The starting design is a 63-residue minibinder set against a response regulator receiver domain-containing protein from Sanguibacter, of which the sequence below may be a single domain. All structures and effects on binding described here are computed estimates, and none has been measured.

Target sequence: MAGSALGGSHPSAQGPAVVVIEDDADIRALIHSVLVRGGLQVHIARCGLEGLALVATVRPALVTLDVGLPDIDGYEVLRRLRADPRNGDLPVLLLSARSQEEELTETCAFLAKPFRARELRATVAGLIAAQPSPPAA

Starting design: GDSDEEVDLTQEINGRRLTQRVPVRFYRIVKKRLKKSSVKSYADFVLFIDRILDELEAEEAAQ

The two are predicted to dock like this:
């Protein structure tokens, strides 16, 4: 019986790639756990500049982006992402404190902290599902 | 349900005050189970509560 899951990257290796940009280790661990369990391939960045580089390399289906980052804030990360036309349709999920204005542009979605694991899972799944397939096929 | 009200459930873990939204009708059950748990991180706190809520909602729907 060779069906052991040991040593293999099972759902995350085959699912859509997501870049998670989050400097708080606890929140990062939560987001990682939720998204991997949702069958996504998760790539972690611990600051904004690392996140920008990782998006350029990974070309993910979605980015989760904390606003409060140690080097540059998440709004600046978003601005730089959108400066690259290849990221024009890239869904970005901003994570911020509940008291923030949620009247965000059509270029990103918003999820307030604290959030339920099911909220994160559903929001991410919806954003990925709404993404039109690239014409590369 | 006509009682979709939520309340903050707060617990201090490693000097950090962690808060999660919980339906009022499940608050006491969740708090009791959390008190018996050995949750030590924010991720565990959120996931533990989410799992309990999923179970309780499923039990409620089965009635």
């Amino acid at each position: 019986m060779a069906g052991s899951a040991l040593g293999g990257s099972h759902p995350s290796a085959q699912g859509p790639a997501v870049v998670v940009i989050e400097d708080d280790a606890d929140i990062r661990a939560l987001i990682h756990s939720v998204l991997v369990r949702g069958g996504l391939q998760v790539h972690i960045a611990r600051c904004g500049l690392e996140g920008l580089a990782l998006v350029a390399t990974v070309r993910p289906a979605l980015v989760t982006l904390d606003v409060g980052l140690p080097d540059i804030d998440g709004y600046e990360v978003l601005r730089r992402l959108r400066a690259d036309p290849r990221n024009g349709d890239l869904p970005v999920l901003l994570l911020s404190a509940r008291s923030q204005e949620e009247e965000l542009t059509e270029t990103c979605a918003f999820l307030a902290k604290p959030f339920r694991a099911r909220e994160l899972r559903a929001t991410v799944a919806g954003l990925i599902a709404a993404q039109p397939s690239p014409p590369a096929a | 349900g006509d009682s979709d009200e939520e309340v903050d459930l707060t617990q201090e873990i490693n000097g950090r005050r962690l808060t999660q939204r919980v339906p009022v009708r499940f608050y006491r059950i969740v708090k009791k189970r959390l008190k018996k748990s050995s949750v030590k991180s924010y991720a565990d706190f959120v996931l533990f509560i989410d799992r309990i809520l999923d179970e309780l909602e499923a039990e409620e729907a089965a009635q």

The binder meets the target with its second helix and second strand. On the helix, Y42, A43, V46 and L47 gather around target L30, and Y42 also reaches target D26 and I27. Further along, D50, D54 and E57 form salt bridges in the region of target R116 and R118, while L53 rests against target R116. On the strand, R16 pairs with target D24 and D26, Q20 hydrogen-bonds to the backbone of target F115, and R21 lies near the like-charged target R98.

All mutations are in the binder. Each round is compared with the baseline, the best design up to that point.

## Round 1

A43D with D50F is predicted to reduce affinity. No reliable bound arrangement emerges, so the explanation is inferred from the old contacts. A43D puts a charge against the hydrophobic target L30, while D50F removes the carboxylate that pairs with target R116 and hydrogen-bonds to the backbone of target A117. Either could be responsible, and the baseline stays.

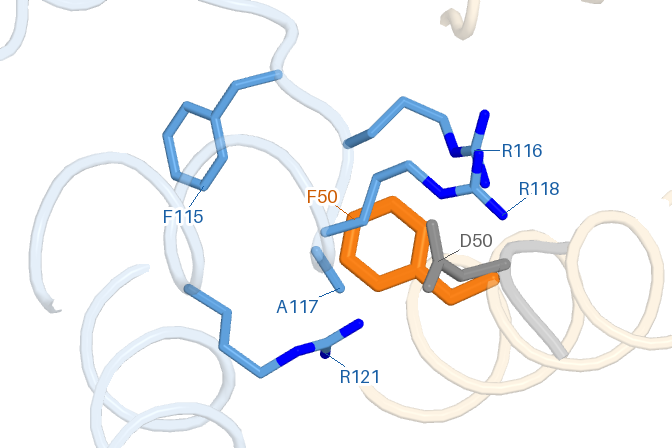
D50F overlaid on the earlier pose near target R116, A117 and R118, with the old side chain gray, the new one orange and target residues blue, as in all close-ups. Throughout, dashed lines are the polar contacts of just the one model drawn; only those that persist from model to model count as bonds in the text.

## Round 2

The combination Y42L, A43L and D54G is predicted to be affinity-reducing. The model cannot place this variant with confidence. Glycine gives up the salt bridges from D54 to target R116 and R118 and tends to destabilize helices, while both leucines reshape the surface facing target L30. Their separate effects are unresolved, and none is kept.

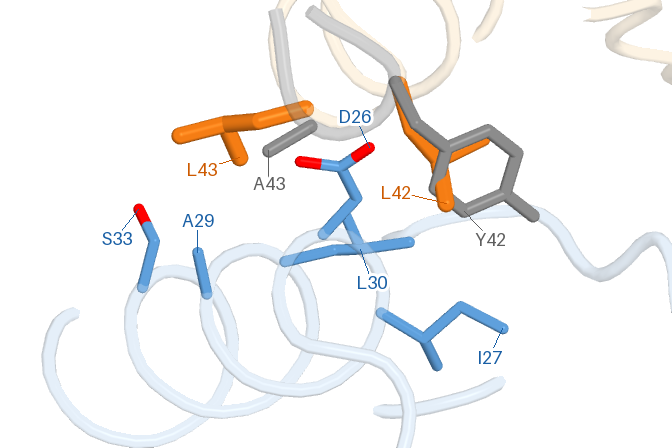
Y42L and A43L beside target D26, I27, A29, L30 and S33.

## Round 3

The affinity of the Y42F, A43V variant is estimated to exceed that of the baseline. F42 retains the tyrosine's contacts with target D26, I27 and L30, so the hydroxyl appears dispensable. V43 reaches target A29 as well as L30. A fuller nonpolar fit against this target helix plausibly explains the gain, and both mutations enter the baseline.

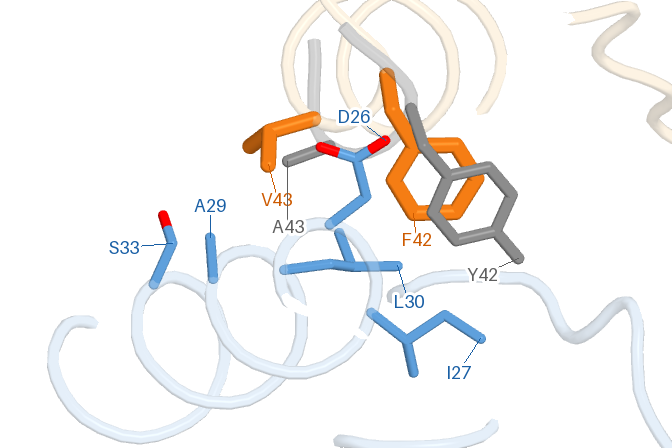
Y42F and A43V beside target D26, I27, A29, L30 and S33.

## Round 4

L47F with I52A is predicted to improve binding. Whereas L47 touches only target L30, the phenyl ring extends across target L30, S33, V34, R37 and A117, and binder V46 now meets target A117 too. Position 52 has no persistent target contact before or after. The ring is thus the likelier source of the gain, although it is not tested alone. Both mutations are carried forward.

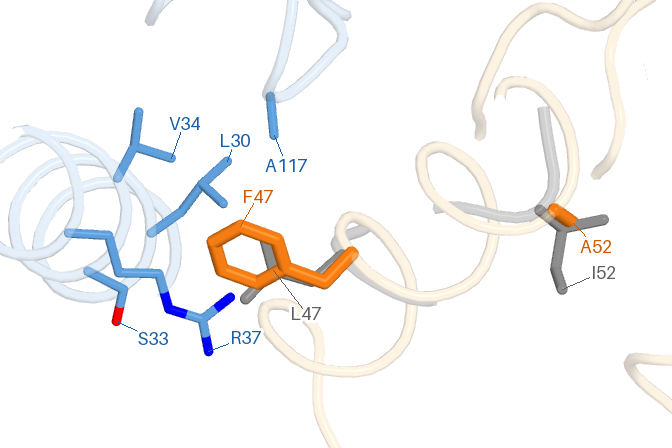
L47F and I52A, with target L30, S33, V34, R37 and A117.

## Round 5

For E6R, F47M and L53Y together, the predicted result is a loss in affinity. M47 only grazes target L30, S33, V34 and A117 and no longer reaches R37, suggesting that a flexible chain fills this site less well than a flat ring. Y53 adds target R118 to its contact with R116, evidently without compensating, and position 6 stays off the interface. The baseline is retained.

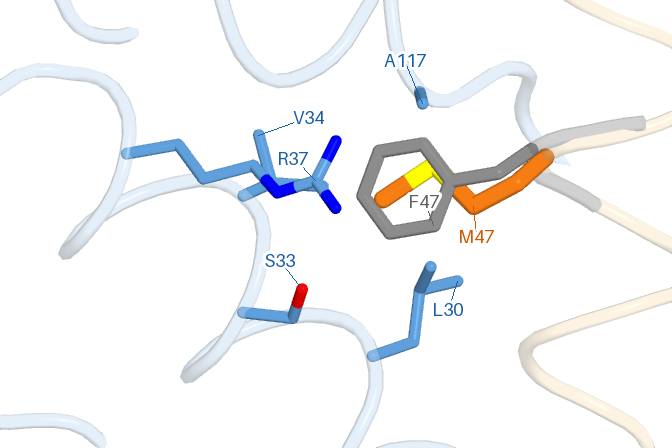
F47M among target L30, S33, V34, R37 and A117.

## Round 6

The set D8N, R21P and I49V is predicted to be affinity-enhancing. R21 only brushes target P114 and R116, whereas P21 settles against P114, F115 and R116. Proline offers this target loop a compact nonpolar surface and removes a positive charge from an arginine-rich neighborhood, and both properties may help. N8 makes a marginal contact with target P114, and position 49 remains uninvolved. All three join the baseline.

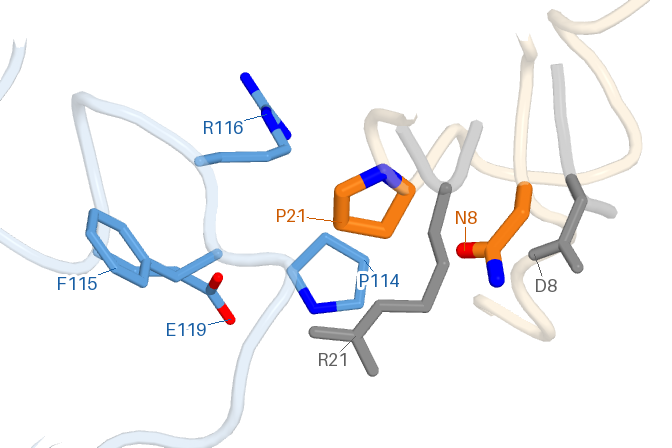
R21P and D8N near target P114, F115, R116 and E119.

## Round 7

The F42L, L53V, D54N variant has an estimated affinity close to that of the baseline. L42 covers the same target D26, I27 and L30, and V53 still lies against target R116. N54 replaces a salt bridge to target R118 with a hydrogen bond. Substitutions that preserve their partners thus seem tolerable here, and the loss in round 2 is hard to blame on L42 alone. The baseline is unchanged.

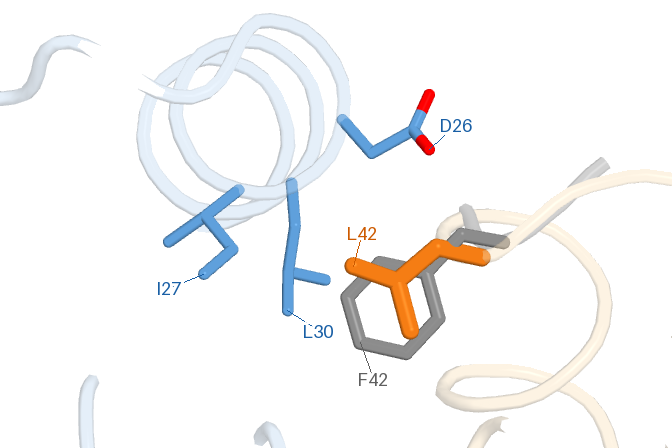
F42L against target D26, I27 and L30.

## Round 8

E6I, L18A and T19L together are expected to improve binding. L19 turns the threonine's glancing contact with target P114 into firm packing, as suits a larger aliphatic side chain beside a proline ring. A18 gives up a faint contact with target D26, and position 6 still makes none. Elsewhere, binder D50 gains a backbone hydrogen bond with target R116, and D54 recovers its salt bridge to that arginine. The credit cannot be divided, and all three are adopted.

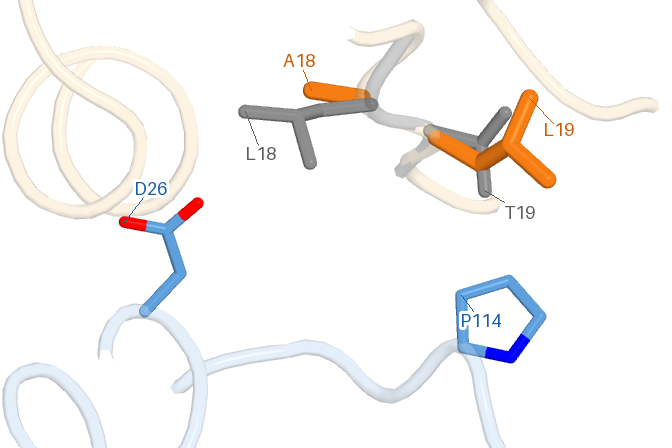
T19L and L18A, with target P114 and D26.

## Round 9

R17E with K36A is expected to cause a large loss in affinity. No dependable pose is found, yet neither original residue has a steady target contact, so the interface does not explain the result. The baseline stands.

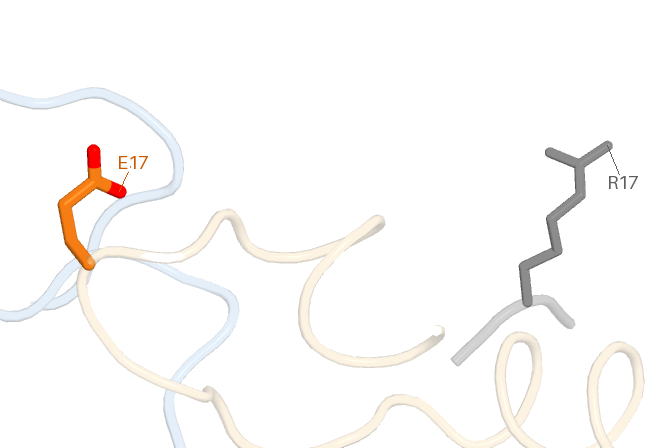
R17E overlaid on the earlier pose, with no target residue close enough to draw.

## Round 10

The combination F42W, L53G and D54N is predicted to be strongly affinity-reducing, and it yields no trustworthy complex. Tryptophan may be too bulky for the site at target D26, I27 and L30. Glycine removes the packing on target R116 and may loosen the binder helix. D54N forfeits salt bridges, but its tolerance in round 7 makes it a weaker suspect. The variant is set aside.

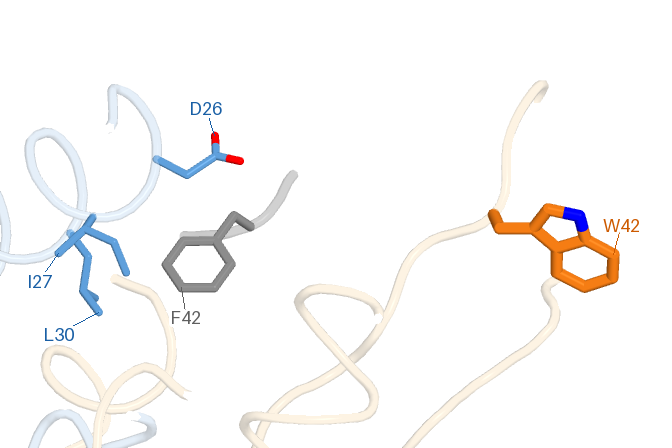
F42W overlaid on the earlier pose beside target D26, I27 and L30.

## Round 11

The affinity of the G1P, S38G variant is estimated to be far below that of the baseline. Its placement on the target is uncertain. Both positions lie in binder loops without lasting target contacts, leaving no direct explanation, and neither mutation is kept.

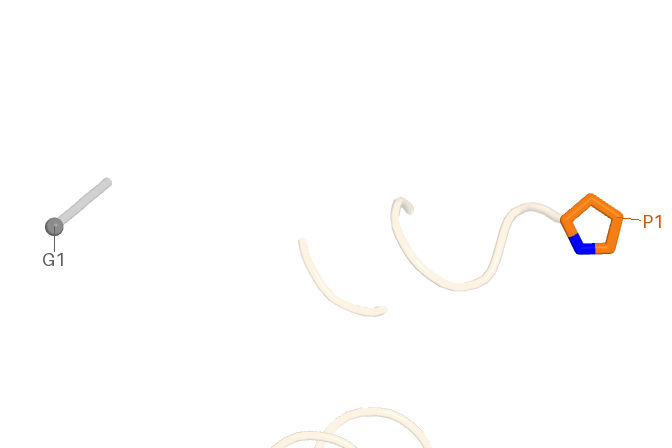
G1P overlaid on the earlier pose, with no target residue in drawing range.

## Round 12

G1P, E12I and K40T together are predicted to make no real difference to binding. None of these positions engages the target before or after. Because G1P is tolerated here, the loss in round 11 more likely involves S38G or that particular pairing, perhaps through the shape of the loop between the binder helices. The baseline carries on.

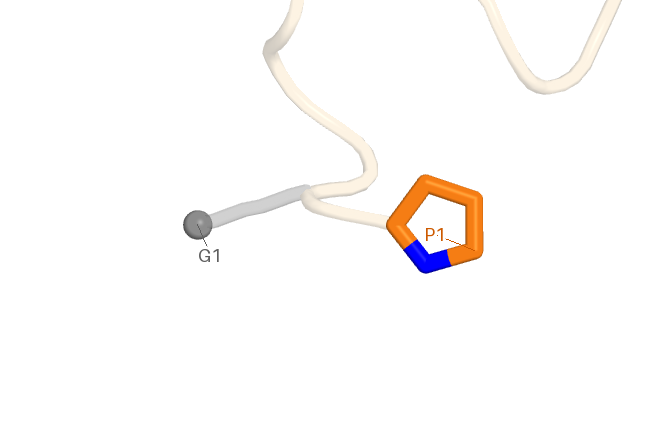
G1P with the old binder overlaid on the new pose and no target residue nearby.

## Round 13

For R28E with K32A, the prediction is a large loss in affinity. Both sit on the binder's first helix with no stable target contact, and the variant has no well-defined pose. An effect on the fold or overall charge is conceivable, but the contacts offer no explanation. The baseline is retained.

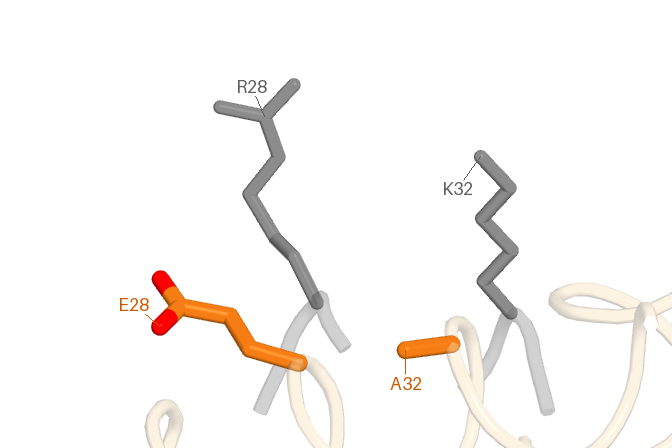
R28E and K32A overlaid on the earlier pose, with no target residue close enough to show.

## Round 14

F47Y with E57D is predicted to be strongly affinity-reducing. With no credible pose, the causes can only be inferred. Tyrosine would push a polar hydroxyl into the largely nonpolar site that F47 occupies around target L30, V34 and A117. Aspartate keeps the charge of E57 but may be too short to reach target R116 and R118. Neither is adopted.

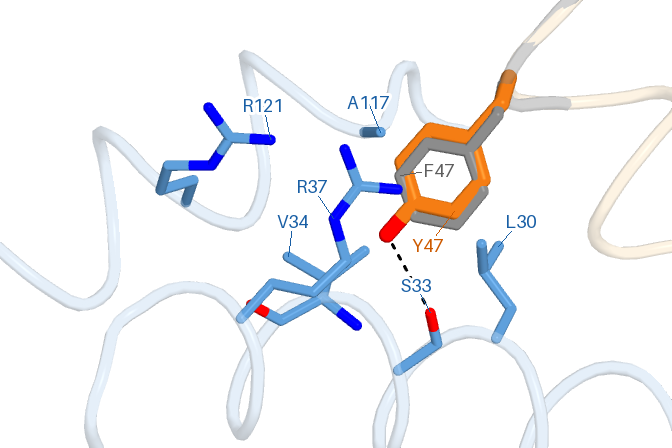
F47Y among target L30, S33, V34, R37, A117 and R121.

## Round 15

The estimated affinity of the E12I, R17E variant is about that of the baseline. Both strand positions remain clear of the target. R17E is therefore tolerated in this setting, which points to K36A or the combination as the cause in round 9. The baseline stays.

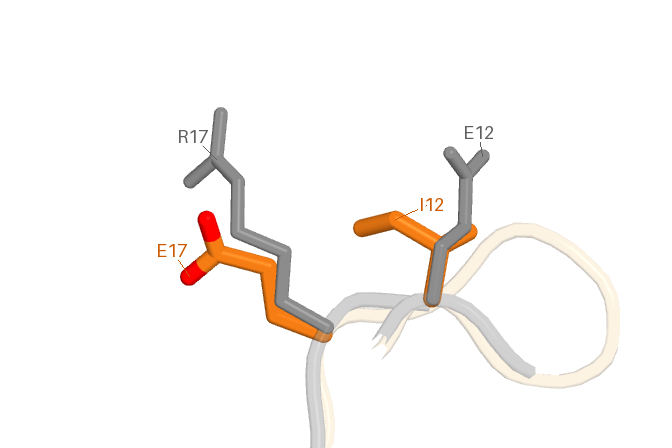
E12I and R17E, with no target residue within drawing distance.

## Round 16

P21L, F42Y and V43A together are expected to impair binding. L21 keeps target P114 but loses F115 and R116. The other two mutations reverse round 3: Y42 has the same partners as F42, while A43 no longer reaches target A29. New packing between binder D50 and target R116 apparently does not offset these losses, and the baseline is kept.

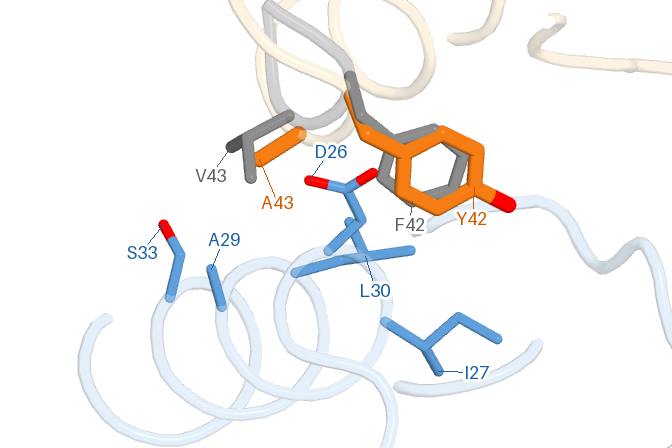
F42Y and V43A beside target D26, I27, A29, L30 and S33.

## Round 17

V43R with V46Y is expected to bring a large loss in affinity. R43 keeps target L30 and hydrogen-bonds to S33 but gives up A29. Y46 spreads over target L30, F115, R116 and A117 and hydrogen-bonds to the backbone of F115 and A117, while binder D50 gains a bond to that same A117 backbone.

However, binder Q20 loses its hydrogen bond to target F115, and P21 loses its packing on target F115 and R116. The tyrosine may be wedging the binder strand away from the target loop, so that its new contacts come at the expense of established ones. The baseline is unchanged.

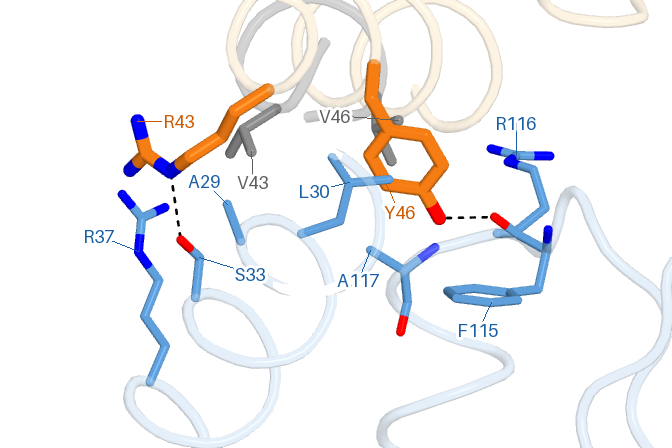
V46Y and V43R, with target A29, L30, S33, F115, R116 and A117.

## Round 18

The set Q20E, V46I and D50E is predicted to be strongly affinity-reducing, with no convincing bound arrangement. Each mutation is conservative but alters a closely fitted contact. E20 loses the amide that may donate the hydrogen bond to the target F115 backbone, and I46 adds bulk between target L30 and A117. E50 lengthens a residue that engages both the side chain of target R116 and the backbone around it. None is carried forward.

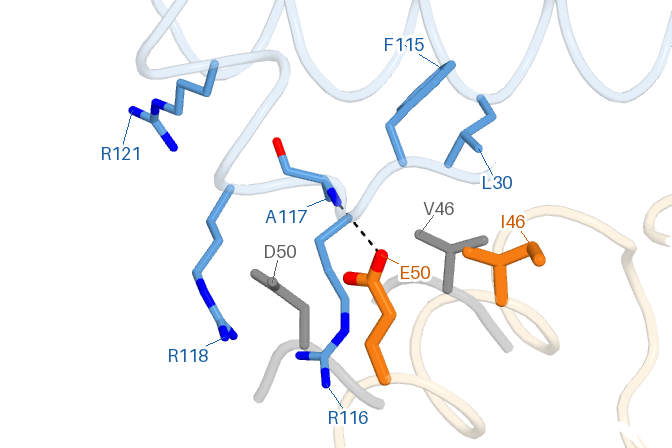
D50E and V46I near target L30, F115, R116, A117 and R118.

## Round 19

The affinity of the P21Q, D50F variant is estimated to be much lower than that of the baseline, and its pose is unreliable. Glutamine replaces the ring that fits target P114, F115 and R116. Phenylalanine cannot reproduce the salt bridge from D50 to target R116 or its hydrogen bond to the target R118 backbone. Every variant that changes D50 fares poorly, although none changes it alone. The baseline stands.

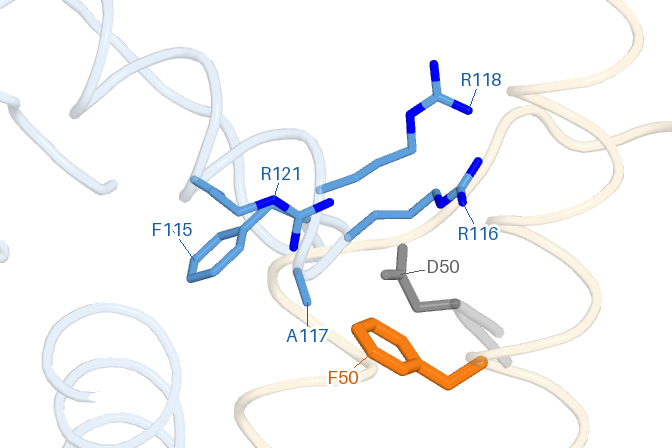
D50F overlaid on the earlier pose near target F115, R116, A117, R118 and R121.

## Final design and target preferences

The best design is the baseline set in round 8, which carries E6I, D8N, L18A, T19L, R21P, Y42F, A43V, L47F, I49V and I52A. It is predicted to bind far better than the starting design, with a confidently modelled interface.

Final design: GDSDEIVNLTQEINGRRALQPVPVRFYRIVKKRLKKSSVKSFVDFVFFVDRALDELEAEEAAQ

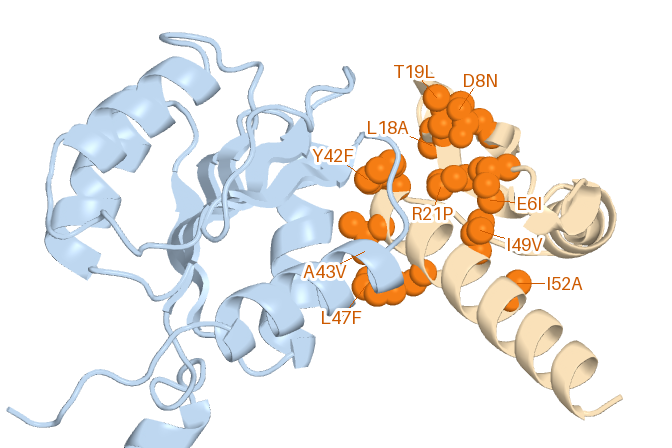
The final complex, with the target pale blue, the binder pale orange and side chains that differ from the start shown as orange spheres.

The predictions favor a close nonpolar fit around target L30. On the binder, this means phenylalanine at 42 (leucine appears tolerable), valine at 43 and 46, and phenylalanine at 47 reaching toward target V34 and A117. Along the target loop from P114 to R116, they favor binder L19 and P21 for packing, with Q20 bonded to the backbone.

Complementary charges frame these contacts. Binder R16 pairs with target D24 and D26, while binder D50, D54 and E57 meet target R116 and R118, supported by a nonpolar residue at 53. Position 50 appears to need the short carboxylate of aspartate, whereas 54 can accept asparagine.

Since mutations are always tested in groups, the cautions are inferences. The predictions disfavor charge at binder position 43, extra bulk at 46, tryptophan at 42, methionine or tyrosine at 47, replacement of P21 or D50, and glycine at 53 or 54. Binder R28, K32, K36 and S38 are also best left in place, because variants that alter them lose much predicted affinity even though these residues make no steady contact with the target.